The target is an HdeA family protein from Hyphomicrobiales.

Target sequence: MTGRFPKIALAAFAGLACALPAAAQDEPVINMQDIDCRTMLKMGGDEQAYTLLYFHGYVSGTKADMVFNGPAFREATDKIMDFCIDNPSAALMEGFEKNR

Starting binder, a nanobody numbered sequentially along its chain: QVQLVQSGGGLVQAGGSLRLSCAASVRVSDLIYVGWYRQAPGKQRELVADIFSSGDTDYADSGKGRFTISRDNAKNTVYLQMNRLKPEDTAVYYCHAIADYRTGEEAWGQGTQVTVSS

Co-folded model of the target and the binder:
């Protein structure tokens, strides 16, 4: 159950048709609002988990919520995934807005 | 475990057509995602086209307008129809499916060679 965060986050985001220079393998700067459900769903498991956790943290921060509730976190994540499966073109943040 | 068995590749002249098939061991309607990828020698694997369970599709620019992804739920098969083939389309083509986001269950097909002669 305790996995490490994936190292492939950049490659999944680069699914936006990356044509990066060969010398520039630095991590990109990404606006969370530009990540859509399609991109999140195609991420490898560790990268996907990292991305979802980051969005959860952002939403909790905007609500000043310092409590980690594991069951509620899991239930919300399942609903966000279901939303995204039904709406691949939607912004990922919309899934969080609707289910957090 | 989901298993994917590919068929349909081969040698074709430029301007020709091929249809690639990716047969799944489970109902394709139960797969969240199926994508076709290709890899030419010395190049990275790249997405060609994909389809989500919702029916939402997307196409890479290299094949847009020439390639069509579809699925046949009765045959548990996803197809890639490739028209107006070019020598640049020569590659090994792979299908990829994601079955379950919670377990991370996914599968890759075995690959099929497509060779387009000029």
């Amino acid at each position: 159950m305790t996995g490490r965060f994936p190292k492939i986050a950049l490659a999944a985001f680069a699914g936006l048709a990356c044509a990066l220079p060969a010398a520039a393998q630095d991590e990109p700067v990404i606006n969370m609002q530009d990540i859509d459900c399609r991109t999140m769903l195609k991420m490898g498991g560790d990268e996907q988990a990292y991305t979802l956790l980051y969005f959860h943290g952002y939403v909790s921060g905007t609500k000043a919520d310092m409590v980690f509730n594991g069951p509620a976190f899991r239930e919300a994540t399942d609903k966000i995934m279901d939303f995204c499966i039904d709406n691949p073109s939607a912004a990922l943040m919309e899934g969080f807005e609707k289910n957090r | 475990q989901v298993q994917l068995v590919q068929s349909g590749g081969g040698l074709v002249q430029a301007g020709g057509s091929l249809r690639l098939s990716c047969a799944a061991s489970v109902r394709v309607s139960d797969l969240i995602y199926v994508g076709w990828y290709r890899q030419a020698p010395g190049k990275q694997r790249e997405l060609v086209a994909d389809i989500f369970s919702s029916g939402d599709t997307d196409y890479a620019d290299s094949g847009k307008g020439r390639f069509t992804i579809s699925r046949d739920n009765a045959k548990n098969t996803v197809y890639l129809q490739m028209n107006r083939l070019k020598p640049e389309d020569t590659a090994v083509y792979y299908c990829h499916a994601i079955a379950d986001y919670r377990t991370g269950e996914e599968a890759w097909g075995q690959g099929t060679q497509v060779t387009v002669s000029s």

All structures and binding outcomes here are predictions from a modelled interface, not measurements.

## Position 53

Q: How should the variant with S to E at binder position 53 rank against the starting design, our reference, in predicted binding?

A: Below the reference. Both side chains at this CDR2 position only graze target I85, so the contacts don't explain the drop. The added negative charge may be unwelcome near target D86.

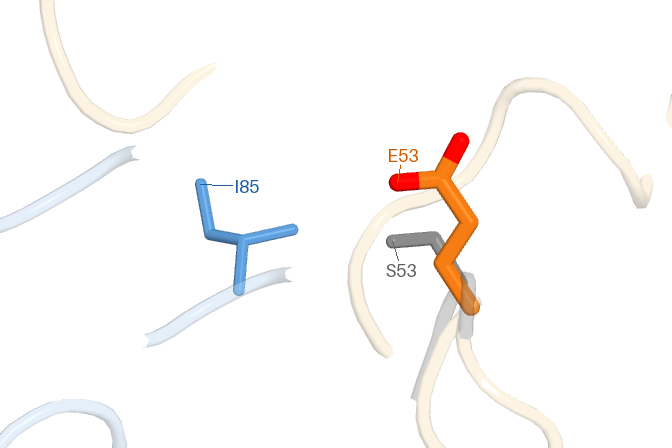
S to E at position 53 beside target I85, with the old side chain gray, the new one orange and target residues blue. Dashes in these pictures mark polar contacts in a single prediction; the discussion ignores those that don't recur across predictions.

## Positions 32, 50 and 57

Q: Does combining I to F at position 32, D to W at 50 and T to Q at 57 enhance predicted binding?

A: No, it reduces it sharply. In the reference, binder I32 in CDR1 rests on target I85. In CDR2, D50 forms salt bridges with target R38 and K42, and T57 brushes R38. The variant cannot be placed reliably. Losing D50's charge is a plausible cause, but no swap is isolated.

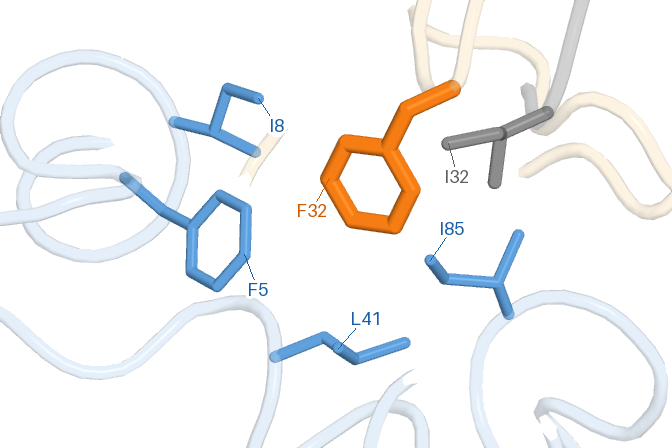
I to F at position 32, with target residues including L41 and I85.

## Positions 52, 58 and 101

Q: In the model, do F to Y at position 52, D to I at 58 and Y to D at 101 tighten or loosen the complex?

A: They loosen it. Beforehand, binder F52 lies against target R38, L41 and P88, binder D58 meets R38, and Y101 in CDR3 covers target M81 and I85. The new arrangement is uncertain. Aspartate seems a poor partner for that last, greasy patch, though any of the swaps could contribute.

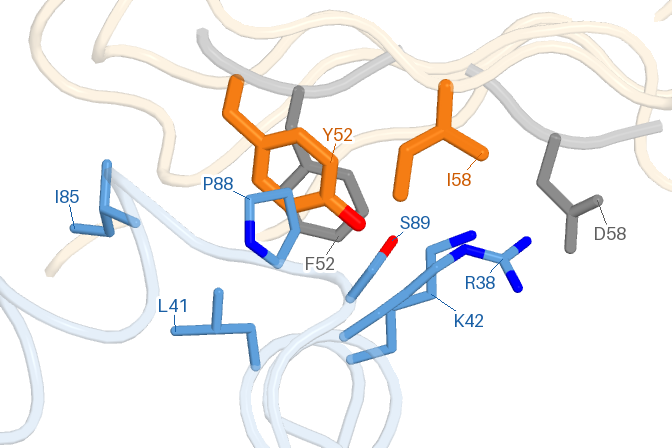
F to Y at position 52 and D to I at 58, with target residues including R38, L41 and P88.

## Position 52

Q: Is F to Q at position 52 predicted to be beneficial, detrimental or neutral?

A: Strongly detrimental. Without the ring that lies against target R38, L41 and P88, no dependable pose emerges. A flexible, polar glutamine probably cannot replace that broad nonpolar surface.

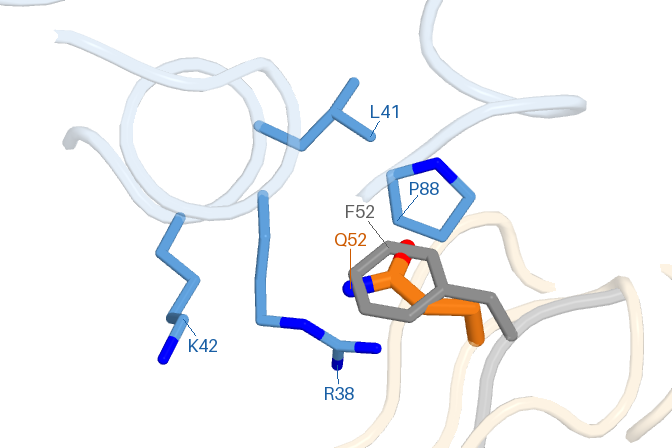
F to Q at position 52 among target R38, L41, K42 and P88.

## Positions 33, 56 and 57

Q: Do Y to R at position 33, D to Y at 56 and T to I at 57 raise, lower or preserve predicted binding?

A: They lower it greatly. In the reference, binder Y33 leans on target K42. Binder D56 makes a salt bridge with target R38, touches P88 and hydrogen bonds to S89, while binder T57 hardly participates. The variant's pose is unresolved, but adding a positive charge and removing a negative one probably suits this basic patch poorly.

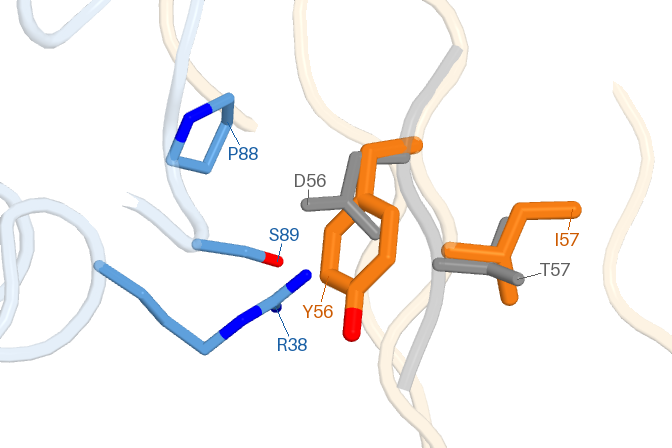
D to Y at position 56 and T to I at 57, overlaid on the reference pose near target R38, P88 and S89.

## Positions 53, 54 and 101

Q: Where does the variant with S to I at position 53, S to K at 54 and Y to W at 101 rank in predicted binding?

A: Above the reference, which it now replaces. Binder W101 keeps tyrosine's contacts with target M81 and I85 and also reaches D78. Binder I53 skims target I85 and now D86, and binder K54 sits against D86 as serine did. The larger ring may help, as may a positive charge near an acid, but the swaps arrive together.

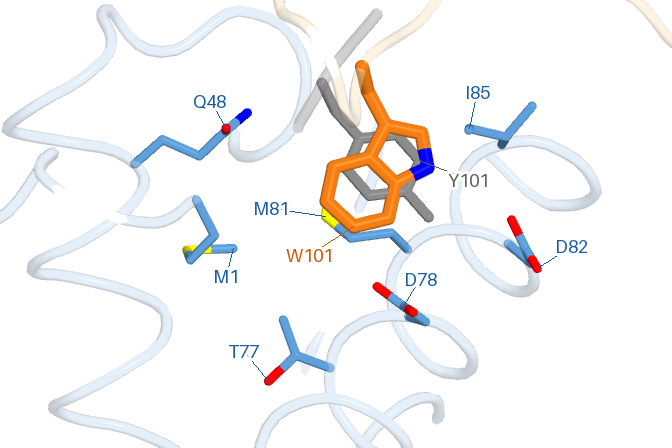
Y to W at position 101, with target residues including D78, M81, D82 and I85.

## Position 56

Q: Does D to F at position 56 enhance predicted binding?

A: No, it reduces it. Phenylalanine lies against target D86 and P88 but gives up the salt bridge to R38 and the hydrogen bond to S89. Elsewhere, binder W101 leaves target I85, and binder R102 loses its salt bridge to target D82. The new packing apparently cannot repay these losses.

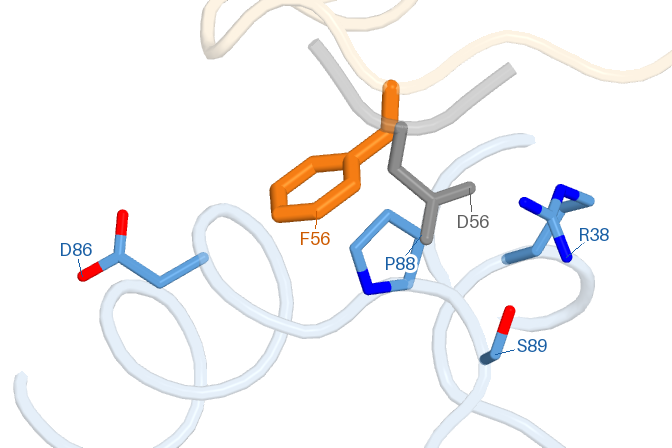
D to F at position 56 near target R38, D86, P88 and S89.

## Position 32

Q: Does I to N at position 32 tighten or loosen the modelled complex?

A: It tightens it, and this variant becomes the reference. Asparagine rests on target I85 as isoleucine did, but the binder shifts: its F52 gains contact with I85, while its Y33 eases off target K42. The benefit may come from this repositioning.

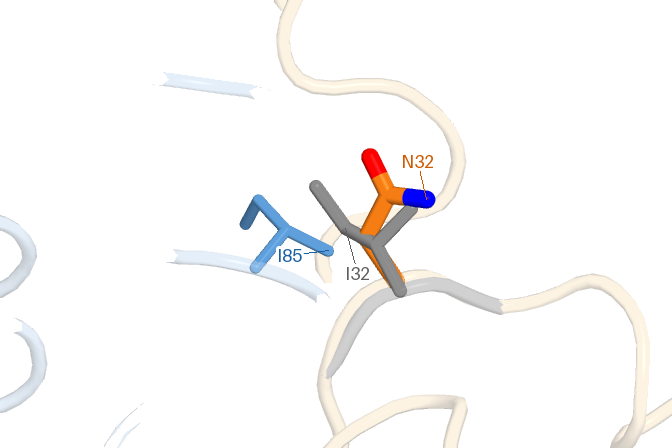
I to N at position 32 beside target I85, with the old binder overlaid on the new pose.

## Position 58

Q: Which label fits the prediction for D to N at position 58: beneficial, detrimental or neutral?

A: Detrimental. In the current reference, binder D58 both touches target R38 and forms a salt bridge with it. Asparagine keeps only the touch. The pose moves, and despite some new packing, binder D56 loses its polar links to target R38 and S89. The two side chains are similar in size, so charge is the likely difference.

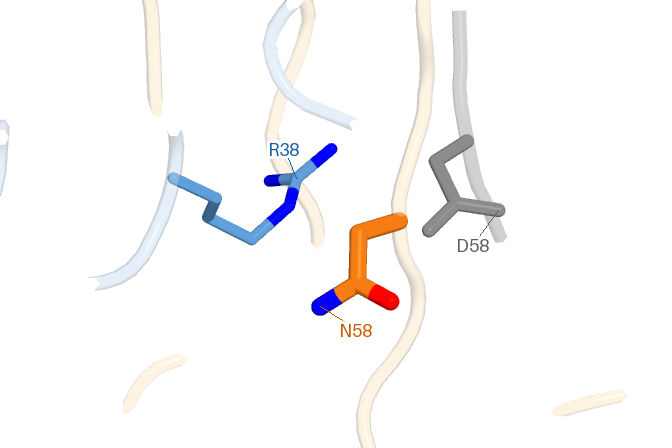
D to N at position 58 beside target R38.

## Position 50

Q: Is D to Q at position 50 expected to raise, lower or preserve binding?

A: It lowers predicted binding substantially. Neutral glutamine cannot reproduce aspartate's salt bridges to target R38 and K42, and the model finds no convincing placement. This lone swap suggests that D50 anchors the interface, although glutamine's extra length could also matter.

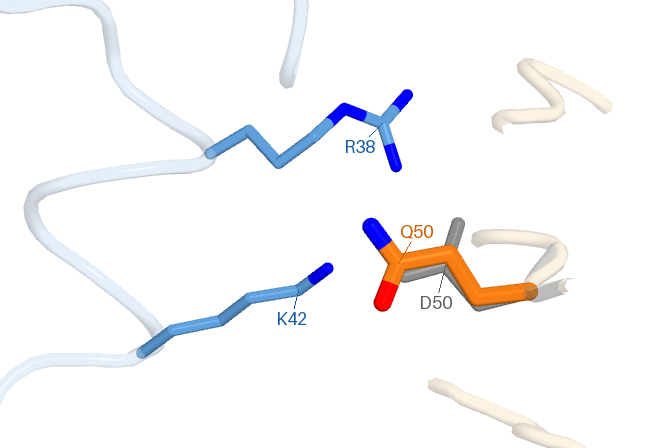
D to Q at position 50, overlaid on the reference pose beside target R38 and K42.

## Position 53 again

Q: How should I to L at position 53 rank against the reference in predicted binding?

A: Below it. Both isomers sit against target I85, but with leucine, neighbouring binder F52 loses its own contact there. Isoleucine's branch near the backbone may hold the loop in a better-fitting shape.

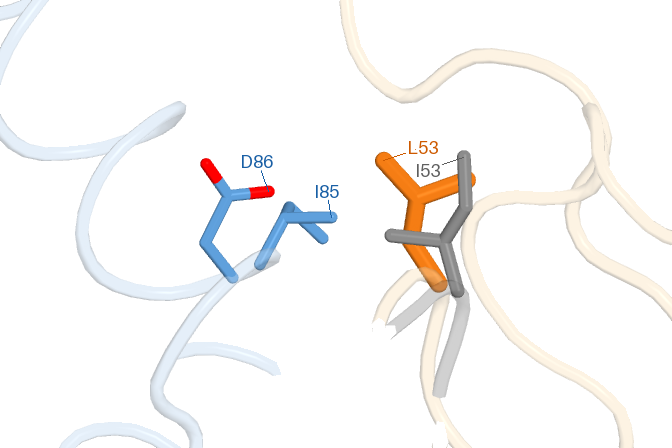
I to L at position 53 near target I85 and D86.

## Position 101

Q: Does W to Y at position 101 enhance modelled binding?

A: No, it reduces it. In this reference, tryptophan spans target D78, M81, D82 and I85 and hydrogen bonds to D82. Tyrosine, in a shifted pose, meets L41 and I85 instead, and binder F52 slips off I85. Tryptophan's broad ring and its NH donor seem well matched to a helix that mixes greasy and acidic residues.

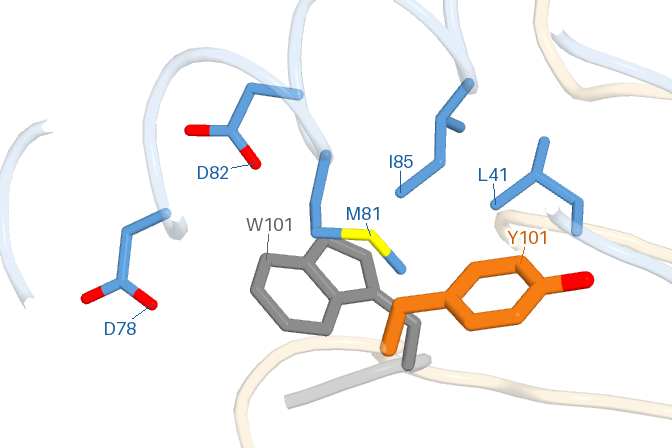
W to Y at position 101 among target L41, D78, M81, D82 and I85.

## Positions 33, 50 and 56

Q: In the model, do Y to W at position 33, D to N at 50 and D to S at 56 tighten or loosen the complex?

A: They loosen it severely. Binder Y33 only grazes target K42 in the reference, whereas both aspartates pair with target R38, and D50 also with K42. No trustworthy pose remains. The lost charges are likely culprits, given the earlier single swaps, but the tryptophan's part is unknown.

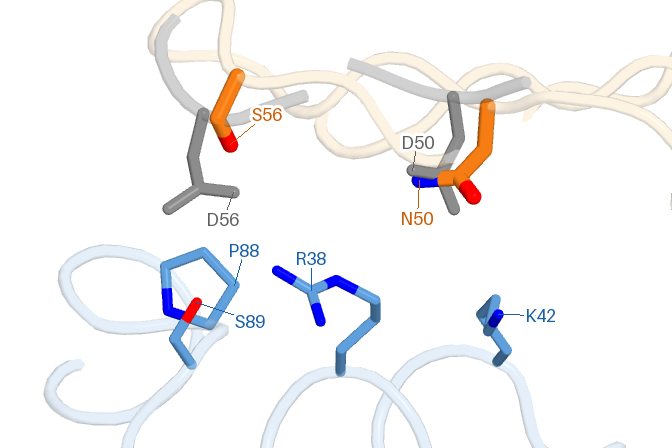
D to N at position 50 and D to S at 56, with target R38, K42, P88 and S89.

## Positions 53, 58 and 101

Q: Is combining I to S at position 53, D to N at 58 and W to Y at 101 predicted to be beneficial, detrimental or neutral?

A: Highly detrimental. Binder S53 scarcely reaches target I85, N58 lacks the salt bridge to target R38, and Y101 gains target L41 but loses D78 and D82. The pose also shifts. The swaps at 58 and 101 each hurt alone, so their costs may accumulate.

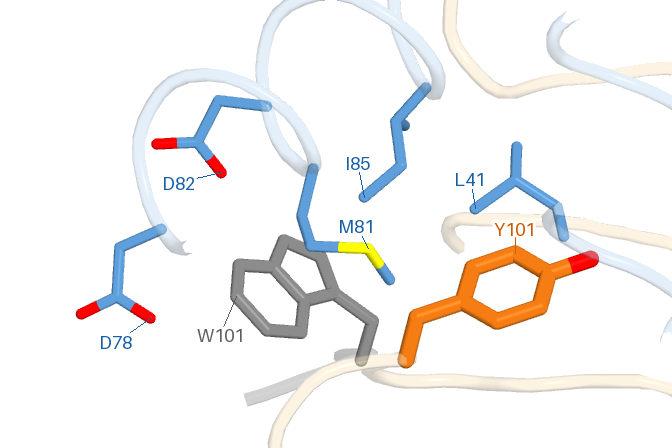
This variant's W to Y at position 101, with target L41, D78, M81, D82 and I85.

## Positions 32, 54 and 101

Q: Do N to L at position 32, K to R at 54 and W to Y at 101 raise, lower or preserve computed binding?

A: They lower it by a wide margin. Binder L32 still meets target I85, and binder R54 gains a salt bridge to target D86. However, Y101 misses target D78 and D82, and in the altered pose binder D56 loses its bonds to target R38 and S89. A new salt bridge need not mean a better interface overall.

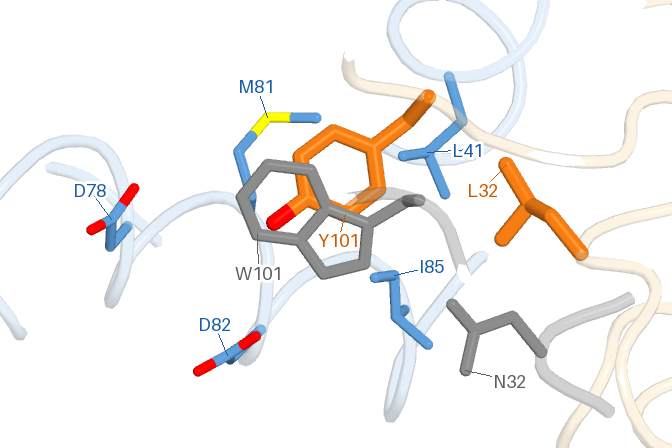
W to Y at position 101 and N to L at 32, with target residues including M81, D82 and I85.

## Position 98

Q: Where does I to L at position 98 rank in predicted binding?

A: Far above the reference, and the swap is kept. Isoleucine at this CDR3 position has no consistent target contact, and leucine only brushes target I85. The binder resettles, however: its Y33 and F52 gain packing against target K42, and its D50 against target R38, although its D58 loses the salt bridge to R38. The gain is probably indirect, through a closer fit elsewhere.

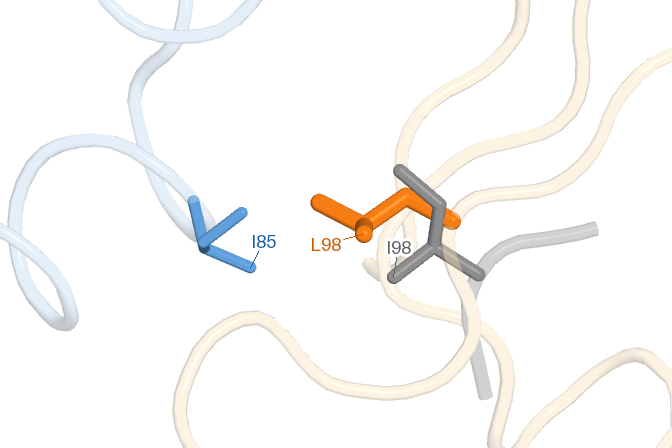
I to L at position 98 beside target I85.

## The resulting design

The best design carries I to N at position 32, S to I at 53, S to K at 54, I to L at 98 and Y to W at 101. It is predicted to bind far better than the start, with a confidently modelled interface.

Final sequence: QVQLVQSGGGLVQAGGSLRLSCAASVRVSDLNYVGWYRQAPGKQRELVADIFIKGDTDYADSGKGRFTISRDNAKNTVYLQMNRLKPEDTAVYYCHALADWRTGEEAWGQGTQVTVSS

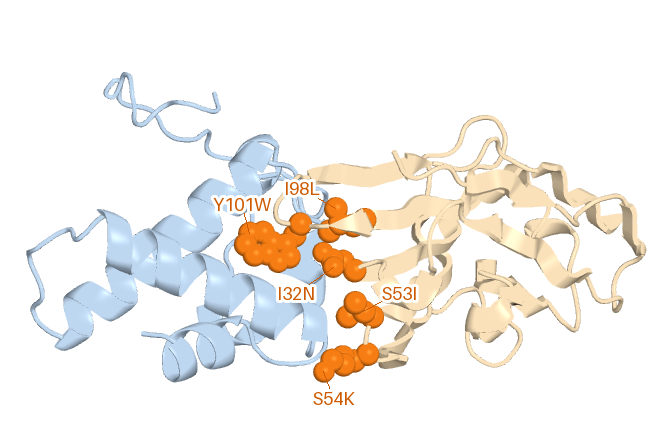
The whole final complex, with the target pale blue, the binder pale orange and side chains that differ from the start as orange spheres.

## What the predictions favor

At the target's basic patch, the predictions favor short acidic side chains. Binder D50 pairs with target R38 and K42, and binder D56 links R38 with target S89. Aspartate also beats asparagine at binder position 58, although its salt bridge is absent from the final model.

Aromatic rings supply broad packing. Binder F52 lies across target R38, L41, K42, I85 and P88. Binder W101 covers target D78, M81 and I85 and hydrogen bonds to D82, which also pairs with binder R102. Around these rings, the models prefer binder N32, I53 and L98, apparently for how they seat the loops. Binder K54 is retained but never tested alone.

The swaps to avoid, by these predictions, are those that neutralize the binder's CDR2 aspartates, replace its F52 ring with a flexible polar chain, shrink its W101 or put an acid at its position 53.